Side-chain changes in a minibinder against a PUA-like domain

An arginine in the loop near the target's C-terminus met the starting binder in several ways at once: through its charge, its backbone and close packing. The target was the rRNA small subunit methyltransferase F RNA-binding PUA-like domain-containing protein from the DPANN group, and the binder was a 70-residue miniprotein.

Target sequence: MGSMMQSLKILNKKEIKKISALLKRQFGFEKSLGYVFLMNNKSRIFLITGAISGIDMANLRINSLGLYFGEISSSQIRLSIEGSQLIGKDSKNIIELDEKEAKEWLGGIDISKKIDSRGFVLLRHKRDFLGCGKAVDNKILNYVPKNRRLRASS

Starting binder sequence: MKIIFARILFIEGKIMAYIKTEDEPEPVLKDLQDMTPEEIKQAFEAVPPEQKDYVKNYVRLIKLFRGESQ

In silico complex, binder last:
Amino acid sequence: MGSMMQSLKILNKKEIKKISALLKRQFGFEKSLGYVFLMNNKSRIFLITGAISGIDMANLRINSLGLYFGEISSSQIRLSIEGSQLIGKDSKNIIELDEKEAKEWLGGIDISKKIDSRGFVLLRHKRDFLGCGKAVDNKILNYVPKNRRLRASS
Amino acid sequence: MKIIFARILFIEGKIMAYIKTEDEPEPVLKDLQDMTPEEIKQAFEAVPPEQKDYVKNYVRLIKLFRGESQ
């Protein structure tokens, strides 16, 4: 039925305001992003950039354009790694990870860490934003998408 | 291989390189994690300026993860 189609919907101002409200509530981010927002049938959000010239989109059979920003689910947004990079410096609820924690995180492992915050957080190692997670008790649940989790060499 | 054209695409959430080399008539699509360091360096030089940060950030994160940043 339409579930295999990768059509992209251009979001209107009302829909973009809903996303902005999620970013404010979850991450304290209040700036305007100034992009055209697209959403596919899996509620993944893309921000149009200018870097698509010279790509044969029809031949690739893809419905993604520009930056993959995040995915909407259950009235919340889960940012991609690149989405966290885009908004992170202007956001709140940032958790610093040391090198060992960052390696575990990038591999898809939840972090055992006692923090005062509850709810959605952005993860950072030094100046690098690593995606988003959810702080629950003594754990930060890893929301880095499975297909972005890094693999060892070989 | 020499990459003469590159773009970063996000397909099904994966970060991919759409690349054309001198030796092949058709561009190919590769997962960045499957590219060699030399291929990534060449792709970095070939992507437009607005996409260079995607590649730089990827390189920092993969080096951190694999223990290659010293």

All structures and effects on binding were computed with a model, and none was measured. Each change was made to the working design, meaning the best so far, which at first was the starting binder.

The first design changed F to L at position 10, and computed binding went down. On the binder's first strand, F10 had rested against target L67, Y68 and E82 and made a backbone hydrogen bond to S64. Leucine only grazed the surface, suggesting that it was too small to fill this patch.

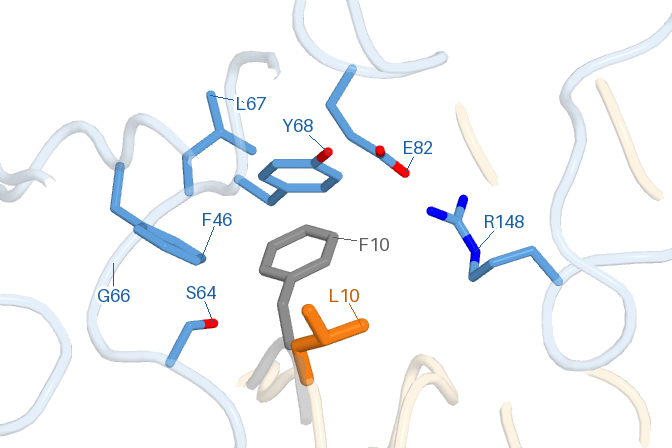
F to L at position 10, with the old side chain in gray, the new one in orange and target residues, including S64, L67, Y68 and E82, in blue. Throughout, dashed lines are the polar contacts of just the one model drawn; some don't hold up in repeat predictions, and the text doesn't count them.

With I to P at position 62, the modelled interface deteriorated sharply. I62, in the binder's second helix, had leaned on target L150, and the variant could not be placed reliably. Proline lacks the backbone NH that a helix needs and may have distorted this one.

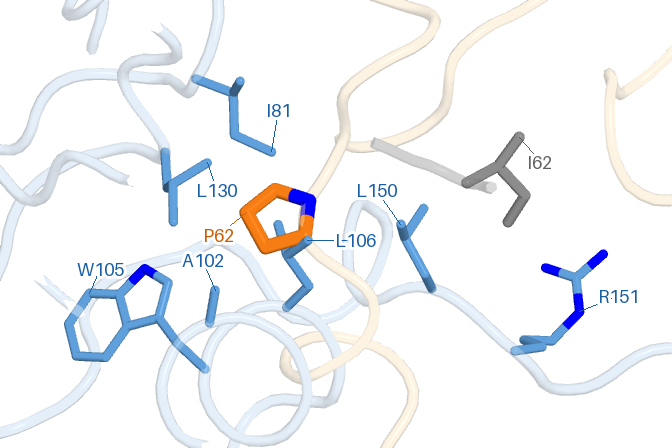
I to P at position 62, laid onto the earlier pose beside target L106, L130 and L150.

Changing L to R at position 64 was expected to hurt badly. Binder L64 had lain against target E99 and H125. Although arginine might in principle pair with the glutamate, no dependable binding arrangement emerged, so this spot may prefer a compact nonpolar side chain.

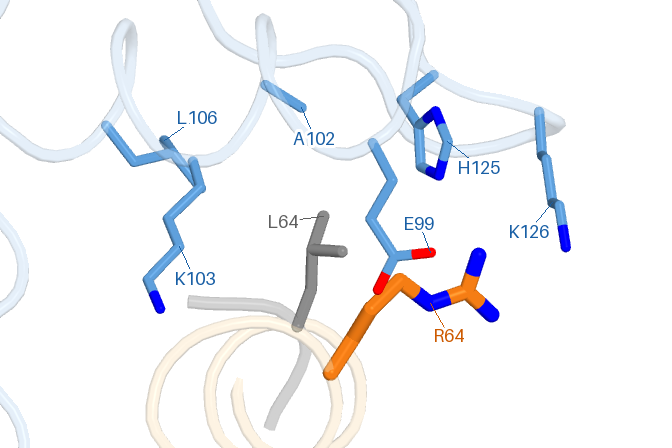
L to R at position 64, near target E99, K103 and H125.

F to D at position 65 made the modelled interaction much weaker. The binder's ring had nestled among target K103, L106, G107, L150 and R151, bridging a helix and the terminal loop. The variant's placement was uncertain, but burying a small charged group between leucines would probably be costly.

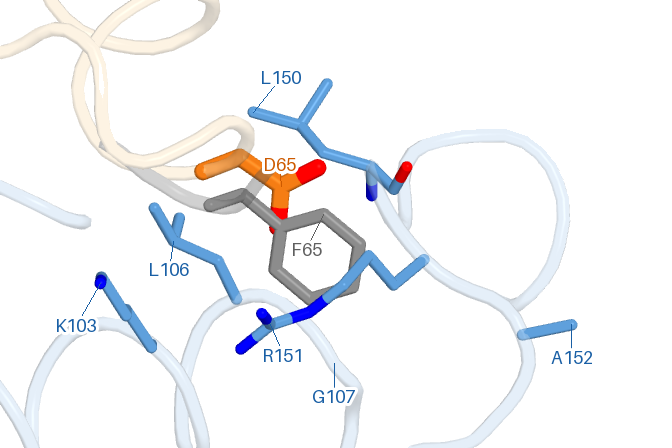
F to D at position 65, among target K103, L106, L150 and R151.

After E to Y at position 50, computed binding fell steeply. Binder E50 had only brushed target G50 and A51, whereas tyrosine settled against T49. Elsewhere, binder F10 gained contact with target F46, and binder Q33 lost its hydrogen bond to the backbone of target R149. These small shifts did not explain so large a drop.

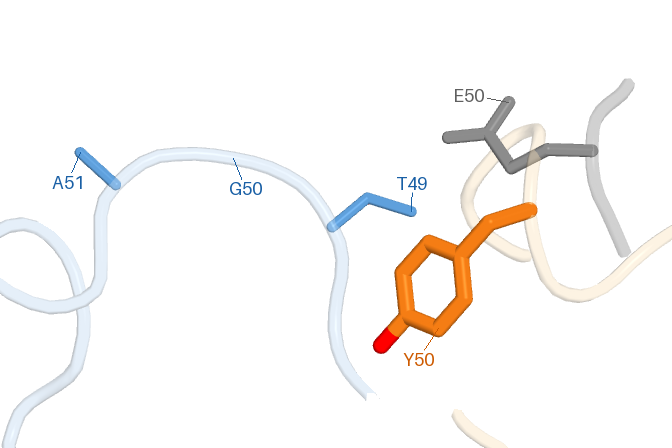
E to Y at position 50, beside target T49, G50 and A51.

The next design changed R to S at position 66, and the modelled interaction got weaker. Binder R66 had hydrogen-bonded to the backbone of target R151 and lain along A152 and S153. Serine, presumably too short to reach, kept no lasting contact, and new packing by its helix neighbours did not compensate.

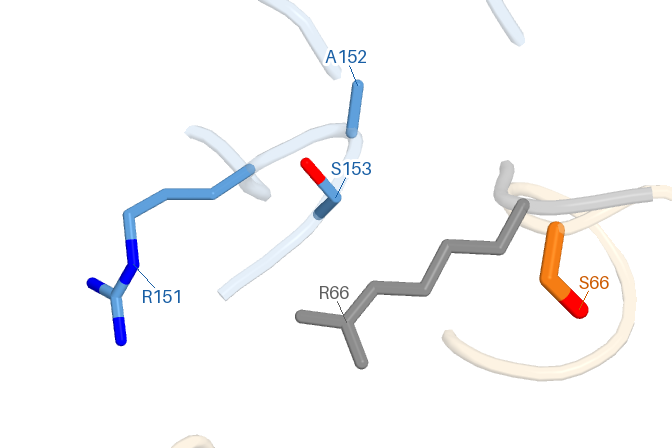
R to S at position 66, with target R151, A152 and S153.

I to V at position 15 sent computed binding far down. On the binder's second strand, I15 had pressed against target R148, while valine, one carbon smaller, scarcely reached R148 or E82. Binder Y54 gained a hydrogen bond to target E82, but binder Q33 lost its bond to target R149. The missing bulk may have loosened the fit.

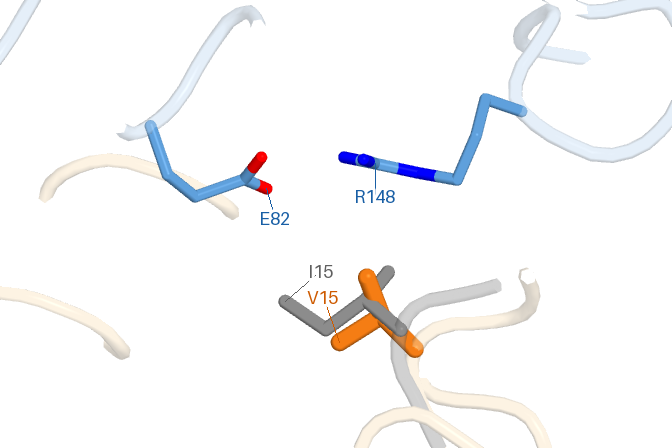
I to V at position 15, next to target E82 and R148.

Changing F to W at position 10 was expected to hurt. Tryptophan kept the backbone hydrogen bond to target S64 and the contact with Y68, and it reached F46, but it gave up L67 and E82. Since the smaller leucine had also fallen short, the patch seemed to suit the particular size and shape of phenylalanine.

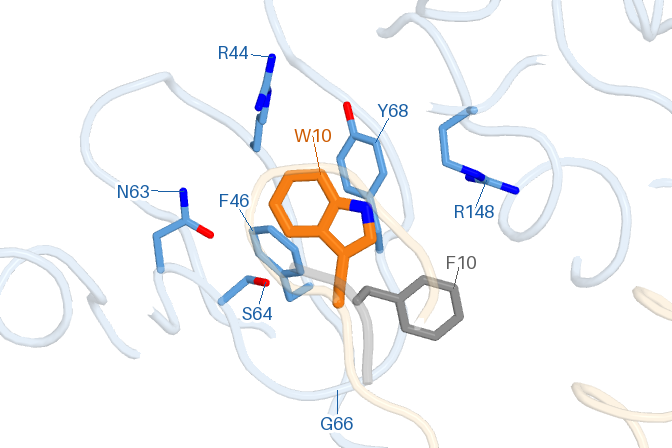
F to W at position 10, with target F46, S64 and Y68.

With R to M at position 60, the modelled interaction became far weaker. From the binder's second helix, R60 had formed a salt bridge with target D128. Methionine is also long but carries no charge, so the lost pairing was a plausible cause, although the variant gave no trustworthy pose to inspect.

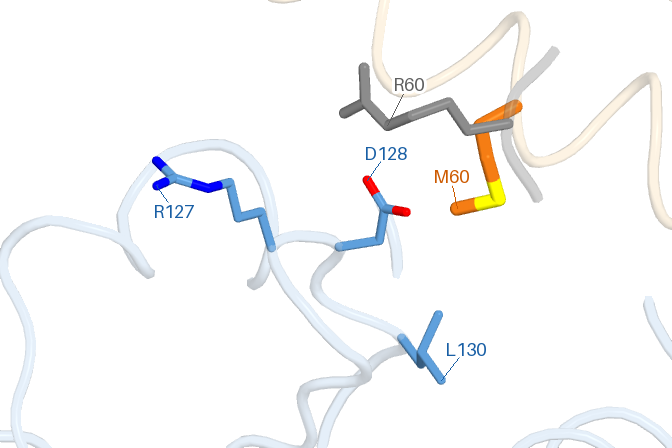
R to M at position 60, near target R127, D128 and L130.

F to H at position 65 caused a severe deterioration of the modelled interface. Histidine hydrogen-bonded to the backbones of target K103 and L150 and still touched L106, but it packed less extensively than phenylalanine. Binder K14 and I15 also lost contact with target N147 and R148, respectively. Polar bonds were apparently a poor substitute for the larger hydrophobic ring.

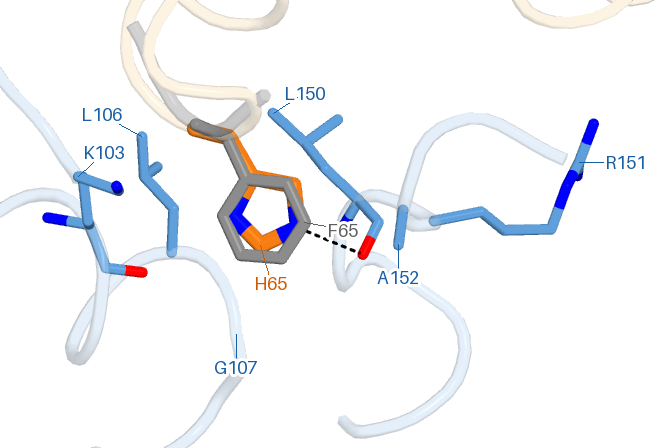
F to H at position 65, among target K103, L106, G107 and L150.

Y to H at position 18 left computed binding about level, and the change was not kept. Y18, on the binder's second strand, had touched target I55 and L60, while histidine found no regular partner. That contact therefore appeared to contribute little.

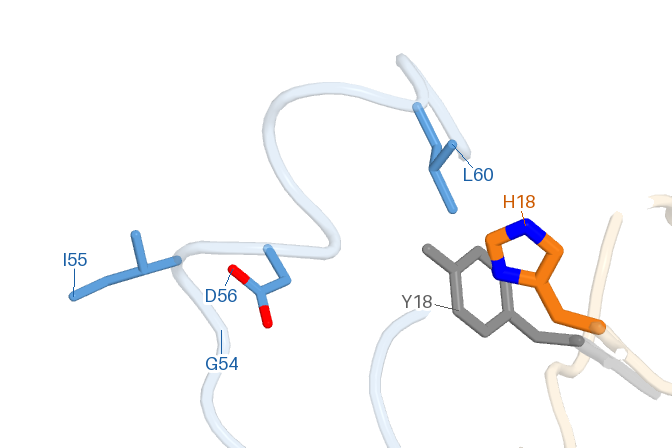
Y to H at position 18, near target I55 and L60.

With G to E at position 13, computed binding went up. The glycine, in the loop between the binder's first two strands, had hardly touched the target. Glutamate formed a salt bridge with target R44, lay against Y68 and hydrogen-bonded to N147, with a backbone hydrogen bond to R148. These gains seemingly outweighed the loss of binder F10's packing with target Y68 and E82 and of binder E12's backbone bond to target N147. This became the working design.

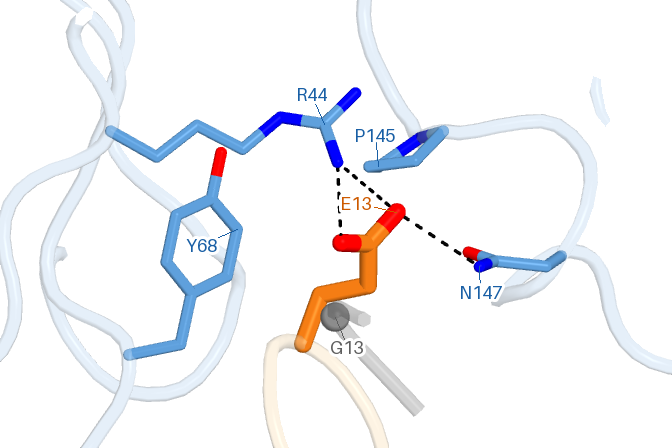
G to E at position 13, with target R44, Y68, P145 and N147.

On that background, Y to V at position 58 weakened the modelled interaction. Y58 had reached from the binder's second helix to target R148 and L150, whereas valine only skimmed E82 and R148. Binder N57 also lost its hydrogen bond to target Q85. Valine was probably too short to span the gap.

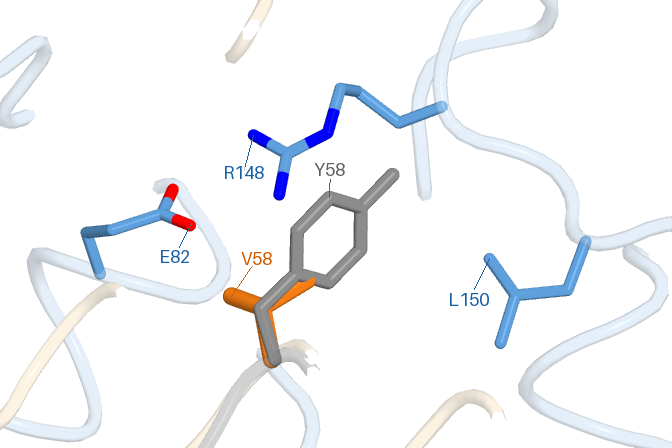
Y to V at position 58, beside target E82, R148 and L150.

D to S at position 34 was expected to hurt a great deal. In a binder loop, D34 had formed a salt bridge with target R151, and serine held no stable contact. The binder shifted, and its E13 lost the hydrogen bonds to target N147 and R148, suggesting that the charge pair had helped hold the whole binder in place.

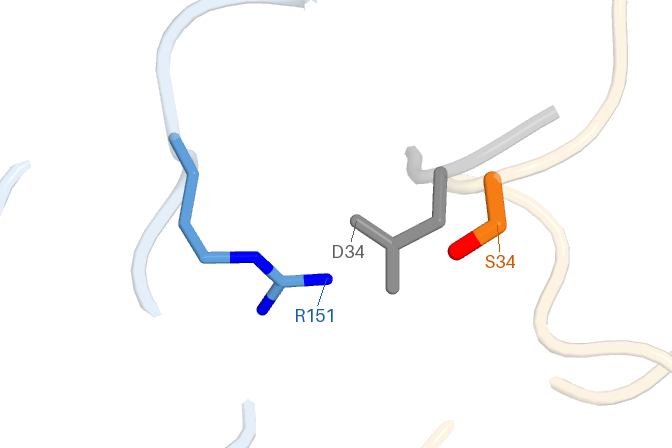
D to S at position 34, next to target R151.

Following F to M at position 65, the modelled interface deteriorated. Methionine kept most of the ring's partners, trading target G107 for A152, but neighbouring binder R66 lost its hydrogen bond to target R151, as did binder E13 to target N147. A flexible hydrophobic chain seemed an incomplete replacement for a flat, rigid one.

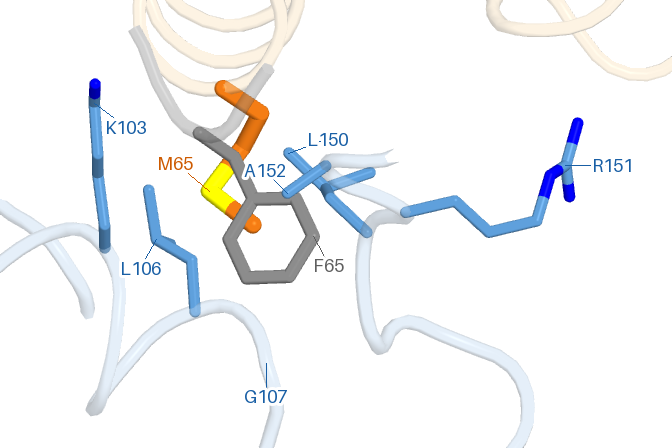
F to M at position 65, among target K103, L106, L150, R151 and A152.

I to L at position 15 made the modelled interaction stronger. In the working design, binder I15 had sat against target E82, and leucine did the same. Binder F10 regained target Y68 and E82, although binder Y54, N57 and Y58 lost contacts and binder E13 came near the like charge of target E71. Leucine's different branching may have let the strands settle better, but the mixed contacts did not establish a cause. The change was kept.

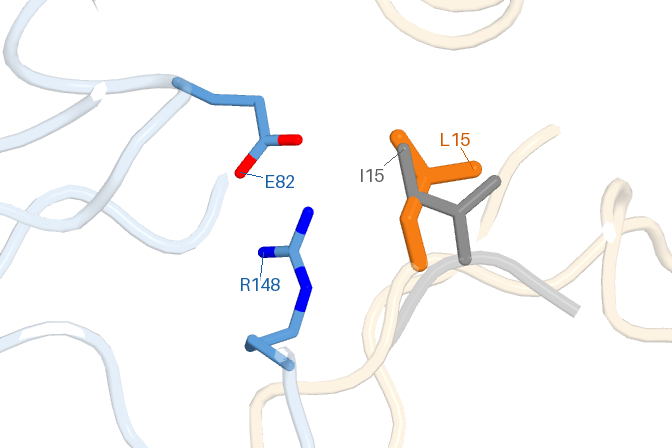
I to L at position 15, next to target E82 and R148.

The best design overall thus carried G to E at position 13 and I to L at position 15. Its computed binding was above that of the starting binder, and its interface was predicted with confidence.

Final binder sequence: MKIIFARILFIEEKLMAYIKTEDEPEPVLKDLQDMTPEEIKQAFEAVPPEQKDYVKNYVRLIKLFRGESQ

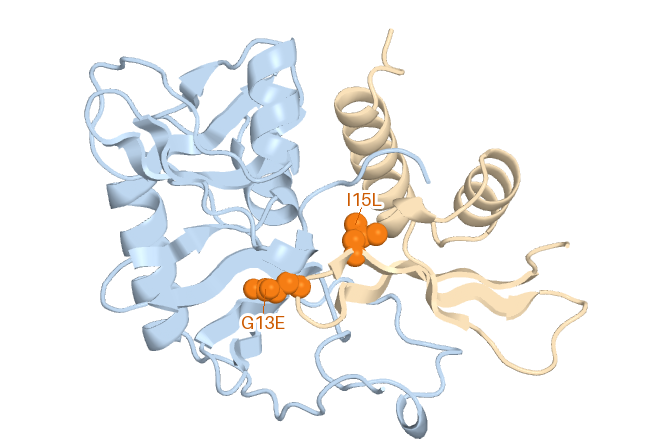
The whole final complex, with the target in pale blue, the binder in pale orange and the changed side chains, E13 and L15, as orange spheres.

Taken together, the predictions favored a binder helix with a hydrophobic face against target L106, L150 and their neighbours. That meant phenylalanine at position 65, nonpolar side chains at 62 and 64, and a large residue such as tyrosine at 58. Around this face they favored complementary charges, pairing binder E13 with target R44, binder D34 with target R151 and binder R60 with target D128, while binder R66 reached the backbone of the target's terminal loop. On the binder's strands they preferred phenylalanine at 10 and, with E13 present, leucine at 15, whereas position 18 tolerated histidine. They disfavored proline at 62, charged or polar replacements at 64 and 65, methionine at 65, shorter side chains at 15, 58 and 66, tyrosine at 50, and removal of the charges at 34 and 60.